Q: A loop methionine, ringed by nanobody side chains, marks this site on a putative phage tail assembly chaperone from Victivallis.

The target, possibly one domain of the protein: MDNHKEITLIAGDKELKFNVGISEYNRYLDEMTMTDKVVPAENFLRRTLADKAQKPLLDELCNAGLTLELAGSVIQEFRPQVTITVKK

The starting nanobody, numbered sequentially along its chain: QVKLQQSGGGLVQPGGSLRLSCAASESLEGVLLMGWYRQAPGNQRELVATISSRGKIEYADSVKGRFTISRDNAKNTVYLQMNNLEPGDTAVYYCNLYIFKPNEGFGDYWGQGTQVTVSS

Predicted starting complex, target first:
């Protein structure tokens, strides 16, 4: 349970919160195909939405074509921020 | 700007083998999907093989058992090993990467294409 990260996005004047763990992230990666990128992103956002009462807001944003932008913002904040450098 | 450099095509007899390479100018760490497409003259571009960042592999039915997709993250390179080639495999082959880049989002990047010709 301690492996989840809460991520808050600001959409205009409203907040959306997502609780994301490695299992949700890995499931999103597994669902992607070369021909289907949007539905896995929508499913990822719905599964990780912290407050389910915000589902109508999320649906509104996804119907406006922002699904990949939202998913991208969430995974940008979720991904481990470990700097790996190679001494050259 | 991710650049993809393809190599490894050419002319081969039926039953022969080729290995295609697709070298990316950047790390594959952010790559979500990697794949190969092909396009014969007068046809639509068709998916041949994909490999996900987690190693999930899918092939078109027409190439199963003959083609193998792989990657070498140390070399930022995706490969397509093509065995038992048939005249119907003649096409221009394109590599494609679907990448998430911080602060830029999702993007599709395509190689320049390489000709594969299988002729008797």
């Amino acid at each position: 349970m301690d492996n989840h990260k809460e991520i808050t996005l600001i959409a205009g004047d409203k907040e959306l919160k997502f609780n994301v763990g490695i299992s949700e992230y890995n499931r999103y990666l597994d669902e992607m195909t070369m021909t289907d990128k949007v539905v896995p992103a929508e499913n990822f956002l719905r599964r990780t939405l912290a407050d389910k009462a915000q589902k109508p807001l999320l649906d509104e944003l996804c119907n406006a074509g922002l699904t990949l932008e939202l998913a991208g913002s969430v995974i940008q904040e979720f991904r481990p921020q470990v700097t790996i450098t190679v001494k050259k | 700007q991710v650049k993809l450099q393809q190599s490894g095509g050419g002319l081969v007899q039926p039953g022969g083998s080729l290995r295609l390479s697709c070298a990316a100018s950047e790390s594959l760490e952010g790559v979500l999907l990697m794949g190969w497409y092909r396009q014969a003259p007068g046809n639509q571009r068709e998916l041949v093989a994909t490999i996900s960042s987690r190693g999930k592999i899918e092939y078109a039915d027409s190439v199963k058992g003959r083609f193998t997709i792989s990657r070498d993250n140390a070399k930022n390179t995706v490969y397509l090993q093509m065995n038992n080639l048939e005249p119907g495999d003649t096409a221009v082959y394109y590599c494609n990467l679907y990448i998430f880049k911080p602060n830029e989002g999702f993007g599709d990047y395509w190689g320049q294409g390489t000709q594969v010709t299988v002729s008797s």

How do they meet?

A: Every structure and binding effect here comes from a computer's prediction of the interface, not from measurement. Target Met34 lies among binder Leu33, Tyr37, Leu47, Thr50 and Asn96. The binder's CDR2 loop reaches target Asp30, and CDR3 covers the target helix from Leu68 to Gln76. Each step alters the incumbent, the best binder so far.

Q: The first step is p.Val31Phe/p.Asn103Gly/p.Gly107Pro. Only Asn103, in CDR3, has a steady contact, hydrogen bonding to target Gln76. Is the interaction likely to be reinforced?

A: No, likely undermined severely, and no reliable complex emerges. Adding glycine and proline may distort CDR3, though the phenylalanine could also contribute.

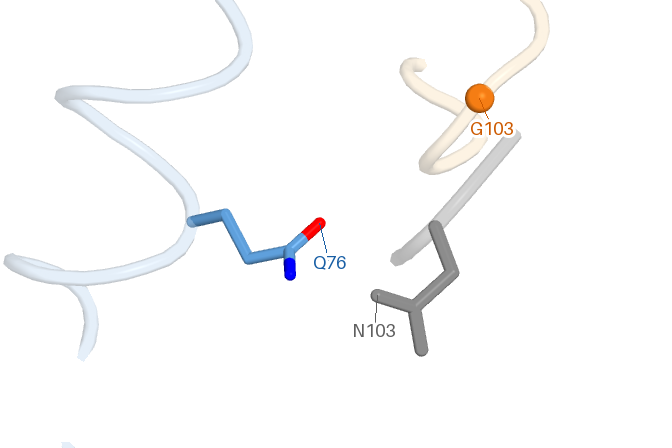
Binder p.Asn103Gly is overlaid on the earlier pose near target Gln76, with old in gray, new in orange and target in blue. In every panel, a dashed line is a polar contact in that particular model; some don't hold up in repeat predictions, and the text doesn't count them.

Q: Binder Gly35 and Ser53 graze target Met34 and Leu29 respectively, while CDR3's Tyr98 rests on target Met32 and Lys37. What is the expected outcome of p.Gly35Ala/p.Ser53Tyr/p.Tyr98Glu?

A: Probably much diminished binding, with no dependable placement. A charged glutamate may be a poor substitute for a ring lying against methionine and lysine's hydrocarbon stem.

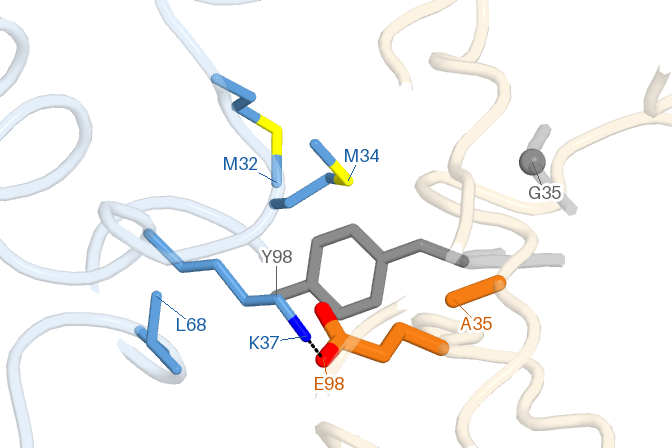
Binder p.Gly35Ala/p.Tyr98Glu appears with target Met32, Met34 and Lys37.

Q: Consider p.Leu28Ile/p.Glu29Ser/p.Asn103Tyr. The CDR1 pair has no lasting contact, and Asn103 bonds to target Gln76. Does this raise, lower or preserve binding?

A: It roughly preserves predicted binding, so the incumbent stays. Binder Tyr103 keeps the backbone hydrogen bond and leans on target Gln76, suggesting that the asparagine side chain is dispensable. The CDR1 pair remains unengaged.

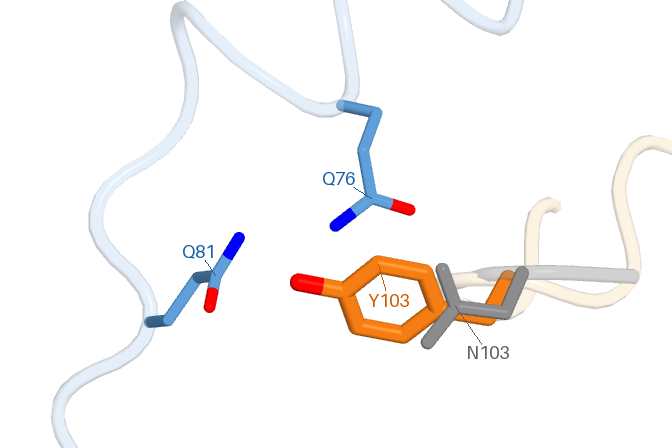
Binder p.Asn103Tyr is shown beside target Gln76 and Gln81.

Q: Binder Gly35 skims target Met34, Lys56 in CDR2 bonds to target Asp30's backbone, and Phe100 in CDR3 covers target Gly72, Ile75 and Gln76. Is p.Gly35Leu/p.Lys56Arg/p.Phe100Thr predicted to strengthen or weaken binding?

A: Predicted to weaken it greatly, leaving the docking uncertain. Leucine may crowd the target loop, and polar threonine may cover the helix poorly.

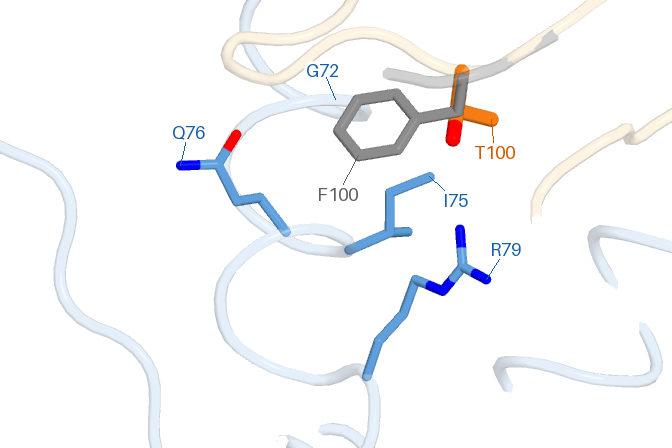
Binder p.Phe100Thr is overlaid on the earlier pose by target Gly72, Ile75 and Gln76.

Q: Binder Gly30 has no steady partner, Thr50 meets target Met34, and Tyr98 meets target Met32 and Lys37. How does p.Gly30Val/p.Thr50Gln/p.Tyr98Leu compare with the incumbent?

A: It probably underperforms by far. With no trustworthy structure, losing the flat ring and crowding target Met34 with glutamine are only candidate causes.

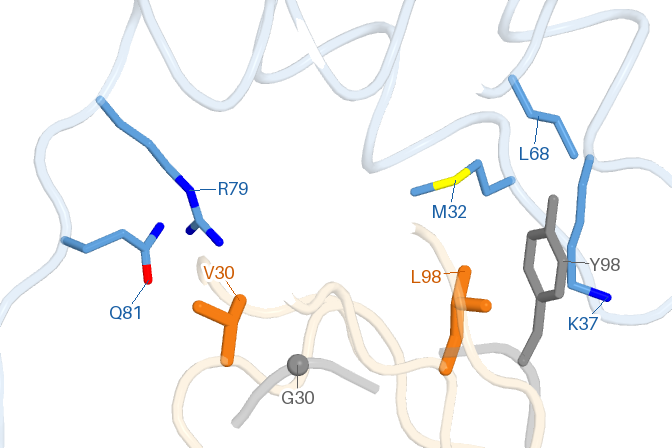
Binder p.Gly30Val/p.Tyr98Leu appears with target Met32, Lys37 and Arg79.

Q: Next is p.Ser53Tyr/p.Arg54Val/p.Phe106His. In CDR2, Ser53 brushes target Leu29, while Arg54 lies on it, hydrogen bonds to target Asn26 and forms a salt bridge with target Asp30. CDR3's Phe106 covers target Leu68, Gly72 and Ile75. Is the interaction likely to be reinforced?

A: No, likely badly undermined, with no clear binding mode. Histidine may be too polar for that greasy helix face, and tyrosine too bulky for CDR2.

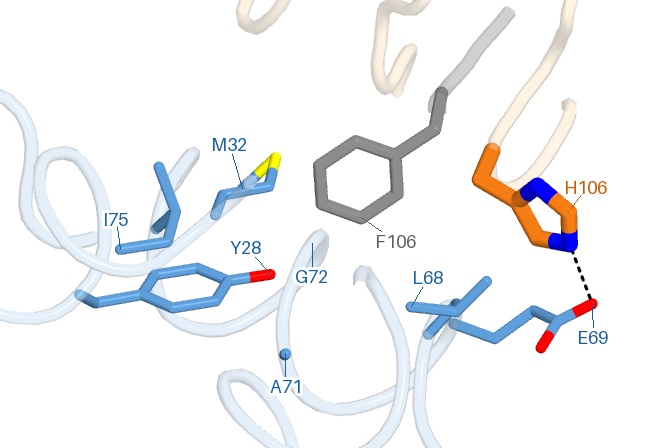
Binder p.Phe106His is shown with target Leu68, Gly72 and Ile75.

Q: CDR1's Leu33 lies along target Met32, Thr33 and Met34. Binder Tyr98 touches target Met32 and Lys37, and Asn103 bonds to target Gln76. What is expected of p.Leu33Tyr/p.Tyr98Trp/p.Asn103Arg?

A: Probably sharply diminished binding. The binder cannot be placed reliably, perhaps because larger rings overfill the space beside the target loop.

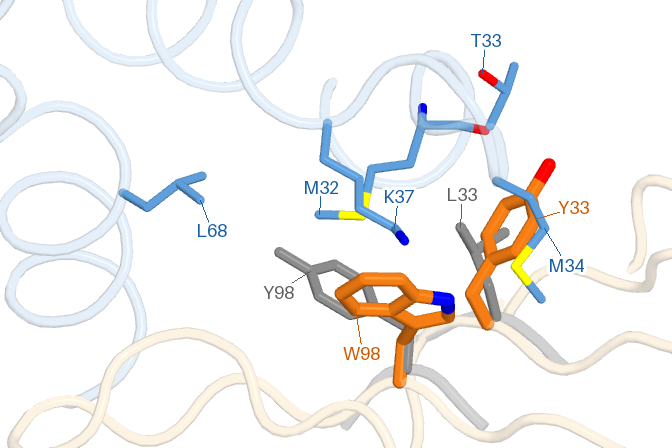
Binder p.Leu33Tyr/p.Tyr98Trp is overlaid on the earlier pose near target Met32, Thr33, Met34 and Lys37.

Q: Consider p.Leu33Gly/p.Arg54Thr/p.Asn96Asp. Binder Leu33 lines that same loop, Arg54 engages target Asn26, Leu29 and Asp30, and CDR3's Asn96 presses on target Met34. Does this raise, lower or preserve binding?

A: It raises predicted binding and becomes the incumbent. The new residues touch the target only lightly, and binder Leu47 leaves target Met34. However, binder Lys56 gains a salt bridge to target Asp30, Glu58 a hydrogen bond to target Thr35, and Tyr98 contact with target Met34. Trimming bulk may let the target loop settle differently, though no single replacement can take the credit.

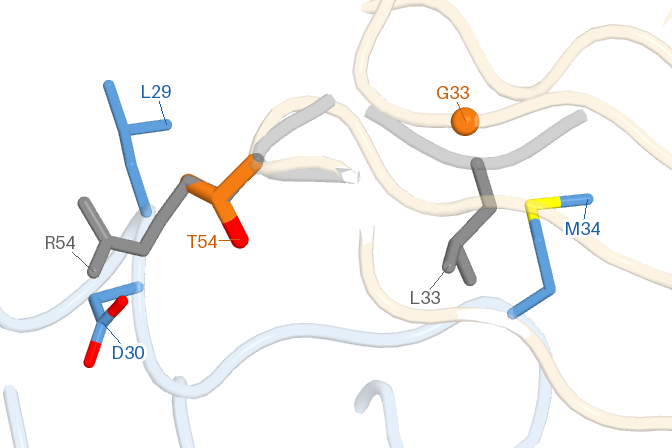
Binder p.Leu33Gly/p.Arg54Thr appears by target Leu29, Asp30 and Met34, with the old binder overlaid on the new pose.

Q: Binder Glu58 now bonds to target Thr35, Asp96 grazes target Met34, and Tyr98 spans target Met32, Met34 and Lys37. Is p.Glu58Asp/p.Asp96Asn/p.Tyr98Met predicted to strengthen or weaken binding?

A: Predicted to weaken it greatly, with no credible arrangement. The shorter aspartate may miss target Thr35, and flexible methionine may not substitute for a rigid ring.

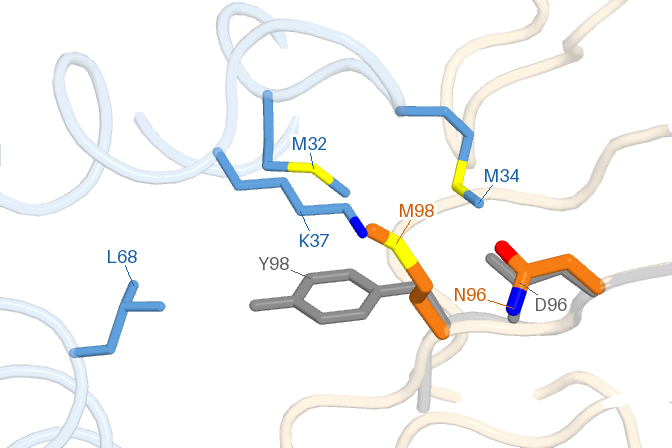
Binder p.Asp96Asn/p.Tyr98Met is overlaid on the earlier pose near target Met32, Met34 and Lys37.

Q: CDR1's Leu32 rests on target Met32, while binder Ile51 and Asp96 just reach target Met34. How does p.Leu32Phe/p.Ile51Met/p.Asp96Asn compare with the incumbent?

A: It probably falls far short. Binder Phe32 adds target Leu29 and Ile75, and Thr54 bonds to target Asp30, but Met51 has no steady contact and Phe106 loses target Leu68 and Ala71. The new ring may displace CDR3, or the lost charge at binder position 96 may matter.

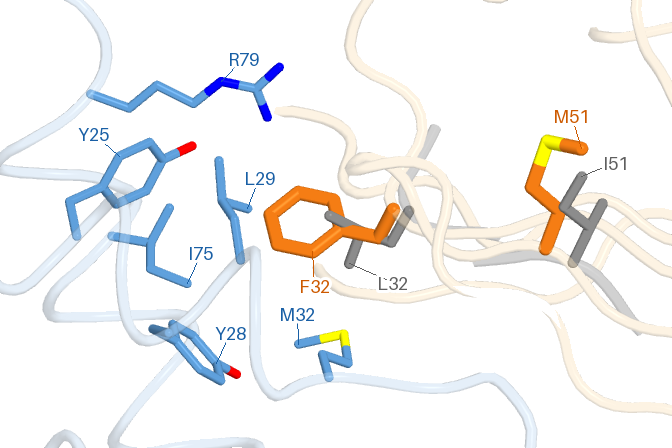
Binder p.Leu32Phe/p.Ile51Met appears with target Leu29, Met32 and Ile75.

Q: Binder Asp96 skims target Met34, Phe100 covers target Gly72, Ile75 and Gln76, and Phe106 meets target Tyr28, Leu68, Ala71 and Gly72. Is p.Asp96Asn/p.Phe100Met/p.Phe106Leu likely to reinforce the interaction?

A: No, it likely undermines it heavily, and the complex is unresolved. Each return to Asn96 accompanies a large loss, hinting that the binder benefits from aspartate, although that change is never isolated.

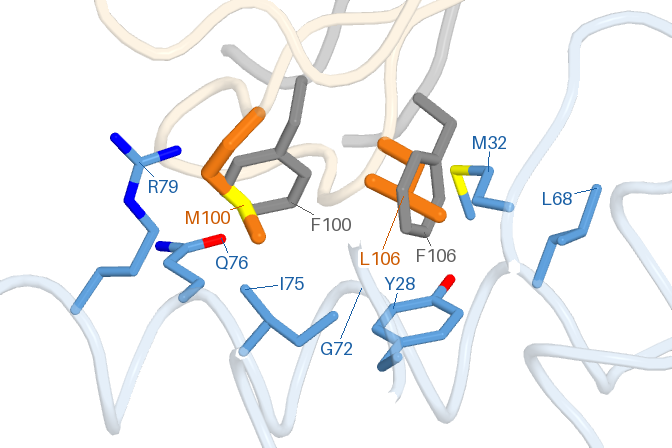
Binder p.Phe100Met/p.Phe106Leu is shown with target Leu68, Gly72, Ile75 and Gln76.

Q: Those binder phenylalanines still cover the helix, and Asn103 bonds to target Gln76. What is the expected outcome of p.Phe100Val/p.Asn103Tyr/p.Phe106Leu?

A: Probably improved binding, making this the incumbent. Binder Leu106 forms a backbone-to-backbone hydrogen bond with target Leu68 and nestles against it, Ala71, Gly72 and Ile75. Binder Val100 touches target Ile75 and Gln76, and Tyr103 brushes the latter. Binder Gly30's backbone gains a bond to target Arg79, while Leu32 eases off target Met32. Smaller branched side chains may together let CDR3 approach the helix more closely.

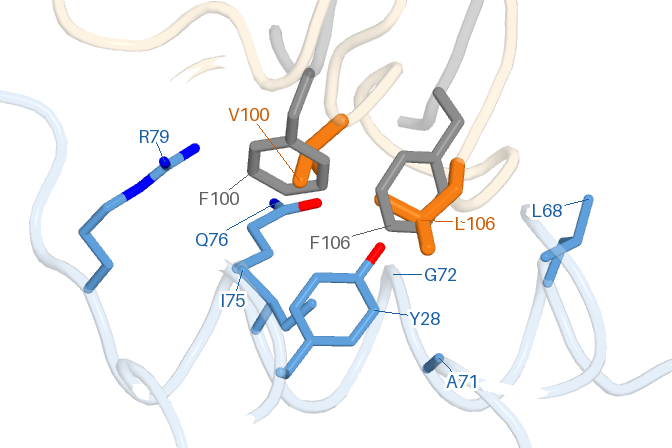
Binder p.Phe100Val/p.Phe106Leu appears with target Leu68, Ala71, Gly72, Ile75 and Gln76.

Q: Consider p.Leu32Gly/p.Thr54Glu/p.Leu106Val. Binder Leu32 lightly touches target Met32 and its surroundings, Thr54 rests on target Leu29, and Leu106 holds the helix. Does this raise, lower or preserve binding?

A: It lowers predicted binding steeply, with no convincing fit. Valine may be too short for the helix, and glutamate may repel target Asp30.

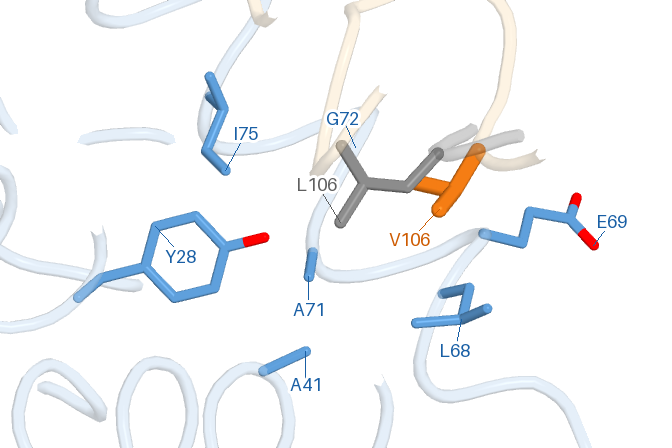
Binder p.Leu106Val is overlaid on the earlier pose by target Leu68, Ala71, Gly72 and Ile75.

Q: Binder Gly33 grazes target Met32 and Met34, with Thr54 on target Leu29 and Leu106 on the helix. Is p.Gly33Phe/p.Thr54His/p.Leu106Val predicted to strengthen or weaken binding?

A: Predicted to weaken it substantially, without a reliable structure. Valine is again a suspect, but phenylalanine may also take room that the target loop needs.

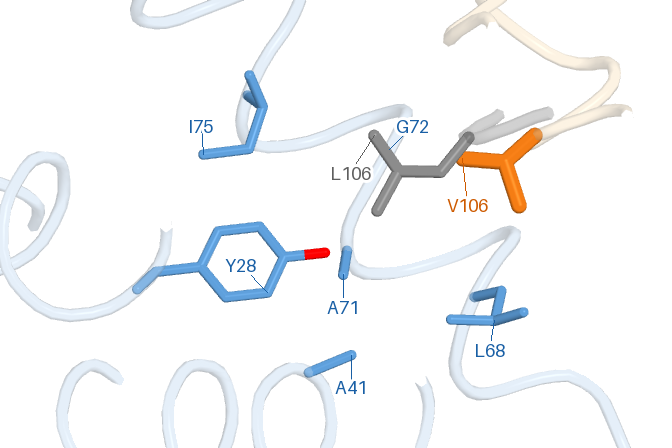
Binder p.Leu106Val is shown with target Tyr28, Leu68, Ala71 and Ile75.

Q: Binder Glu29 has no stable contact, Gly35 skims target Met34, and Tyr98 spans target Met32, Met34 and Lys37. How does p.Glu29Asp/p.Gly35Phe/p.Tyr98Phe compare with the incumbent?

A: It probably underperforms by a wide margin. New contacts include binder Asp29's backbone with target Arg79 and Phe35 with target Lys37. Yet binder Phe98 misses target Met34, and Glu58 loses its bond to target Thr35. Bulk replacing glycine may push the loop away, so the missing hydroxyl cannot be singled out.

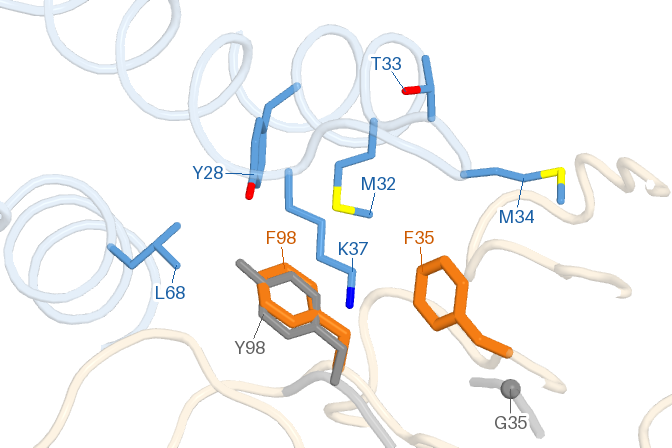
Binder p.Gly35Phe/p.Tyr98Phe appears with target Met32, Met34 and Lys37.

Q: Binder Gly33 brushes the target loop, while Val100 and Leu106 lie along the helix. Is restoring the starting residues, p.Gly33Leu/p.Val100Phe/p.Leu106Phe, likely to reinforce the interaction?

A: No, likely undermined greatly. Their original contacts return, but the hydrogen bonds to target Thr35, Leu68 and Arg79 disappear, and binder Tyr98 leaves target Met34. Larger side chains seem to impose a less favorable seating.

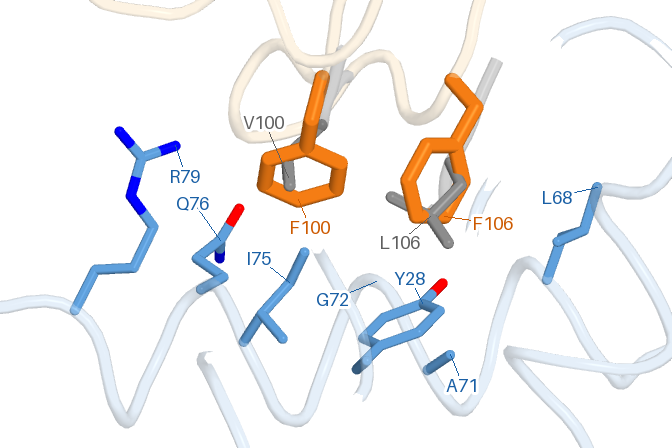
Binder p.Val100Phe/p.Leu106Phe is shown with target Leu68, Gly72, Ile75 and Gln76.

Q: Binder Tyr98 touches target Met32, Met34 and Lys37, Tyr103 grazes target Gln76, and Leu106 bonds to target Leu68 on the helix. What is expected of p.Tyr98Asn/p.Tyr103Arg/p.Leu106Tyr?

A: Probably much diminished binding, with placement uncertain. Asparagine offers the methionines little nonpolar surface, and tyrosine may hold CDR3 off the helix.

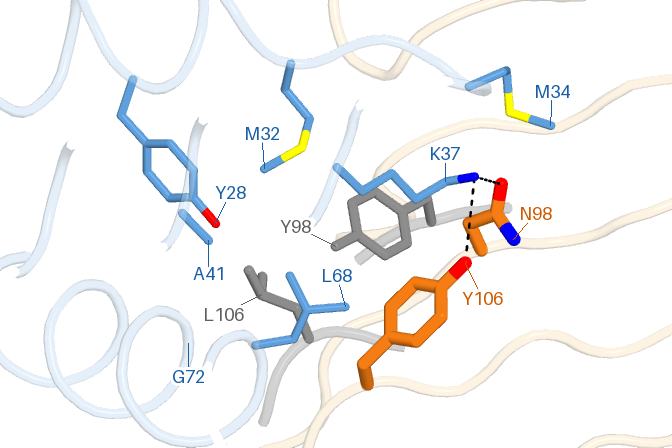
Binder p.Tyr98Asn/p.Leu106Tyr appears with target Met32, Met34, Lys37 and Leu68.

Q: Which design is best overall?

A: The one carrying p.Leu33Gly/p.Arg54Thr/p.Asn96Asp and p.Phe100Val/p.Asn103Tyr/p.Phe106Leu. Its predicted binding is far better than the starting design's, with moderate confidence in the interface.

Its sequence: QVKLQQSGGGLVQPGGSLRLSCAASESLEGVLGMGWYRQAPGNQRELVATISSTGKIEYADSVKGRFTISRDNAKNTVYLQMNNLEPGDTAVYYCDLYIVKPYEGLGDYWGQGTQVTVSS

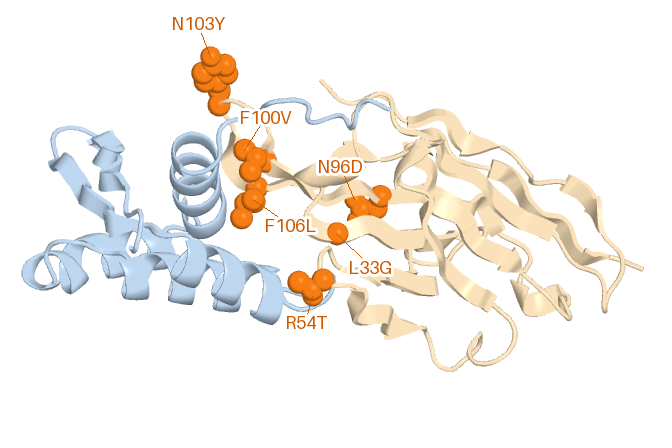
The whole final complex shows the target in pale blue, the binder in pale orange and side chains differing from the start as orange spheres.

Q: What does this target want from a binder?

A: Since replacements come in groups, individual preferences are inferences. At the target's methionine loop, the predictions favor binder Tyr98 across Met32, Met34 and Lys37, a compact Thr50, aspartate at 96, and glycines at 33 and 35 to leave room. On the helix they favor moderate, branched hydrophobic residues, binder Val100 with Leu106, while position 103 accepts asparagine or tyrosine. A small Thr54 on the binder suffices against target Leu29.

Polar links complete the interface: binder Lys56 to target Asp30's backbone, Glu58 to target Thr35, Asp108 to target Lys37, and Gly30's backbone to target Arg79. The predictions disfavor designs that replace binder Tyr98, enlarge either glycine beside the methionine loop, shorten Leu106, or put aromatic bulk back at 100 and 106.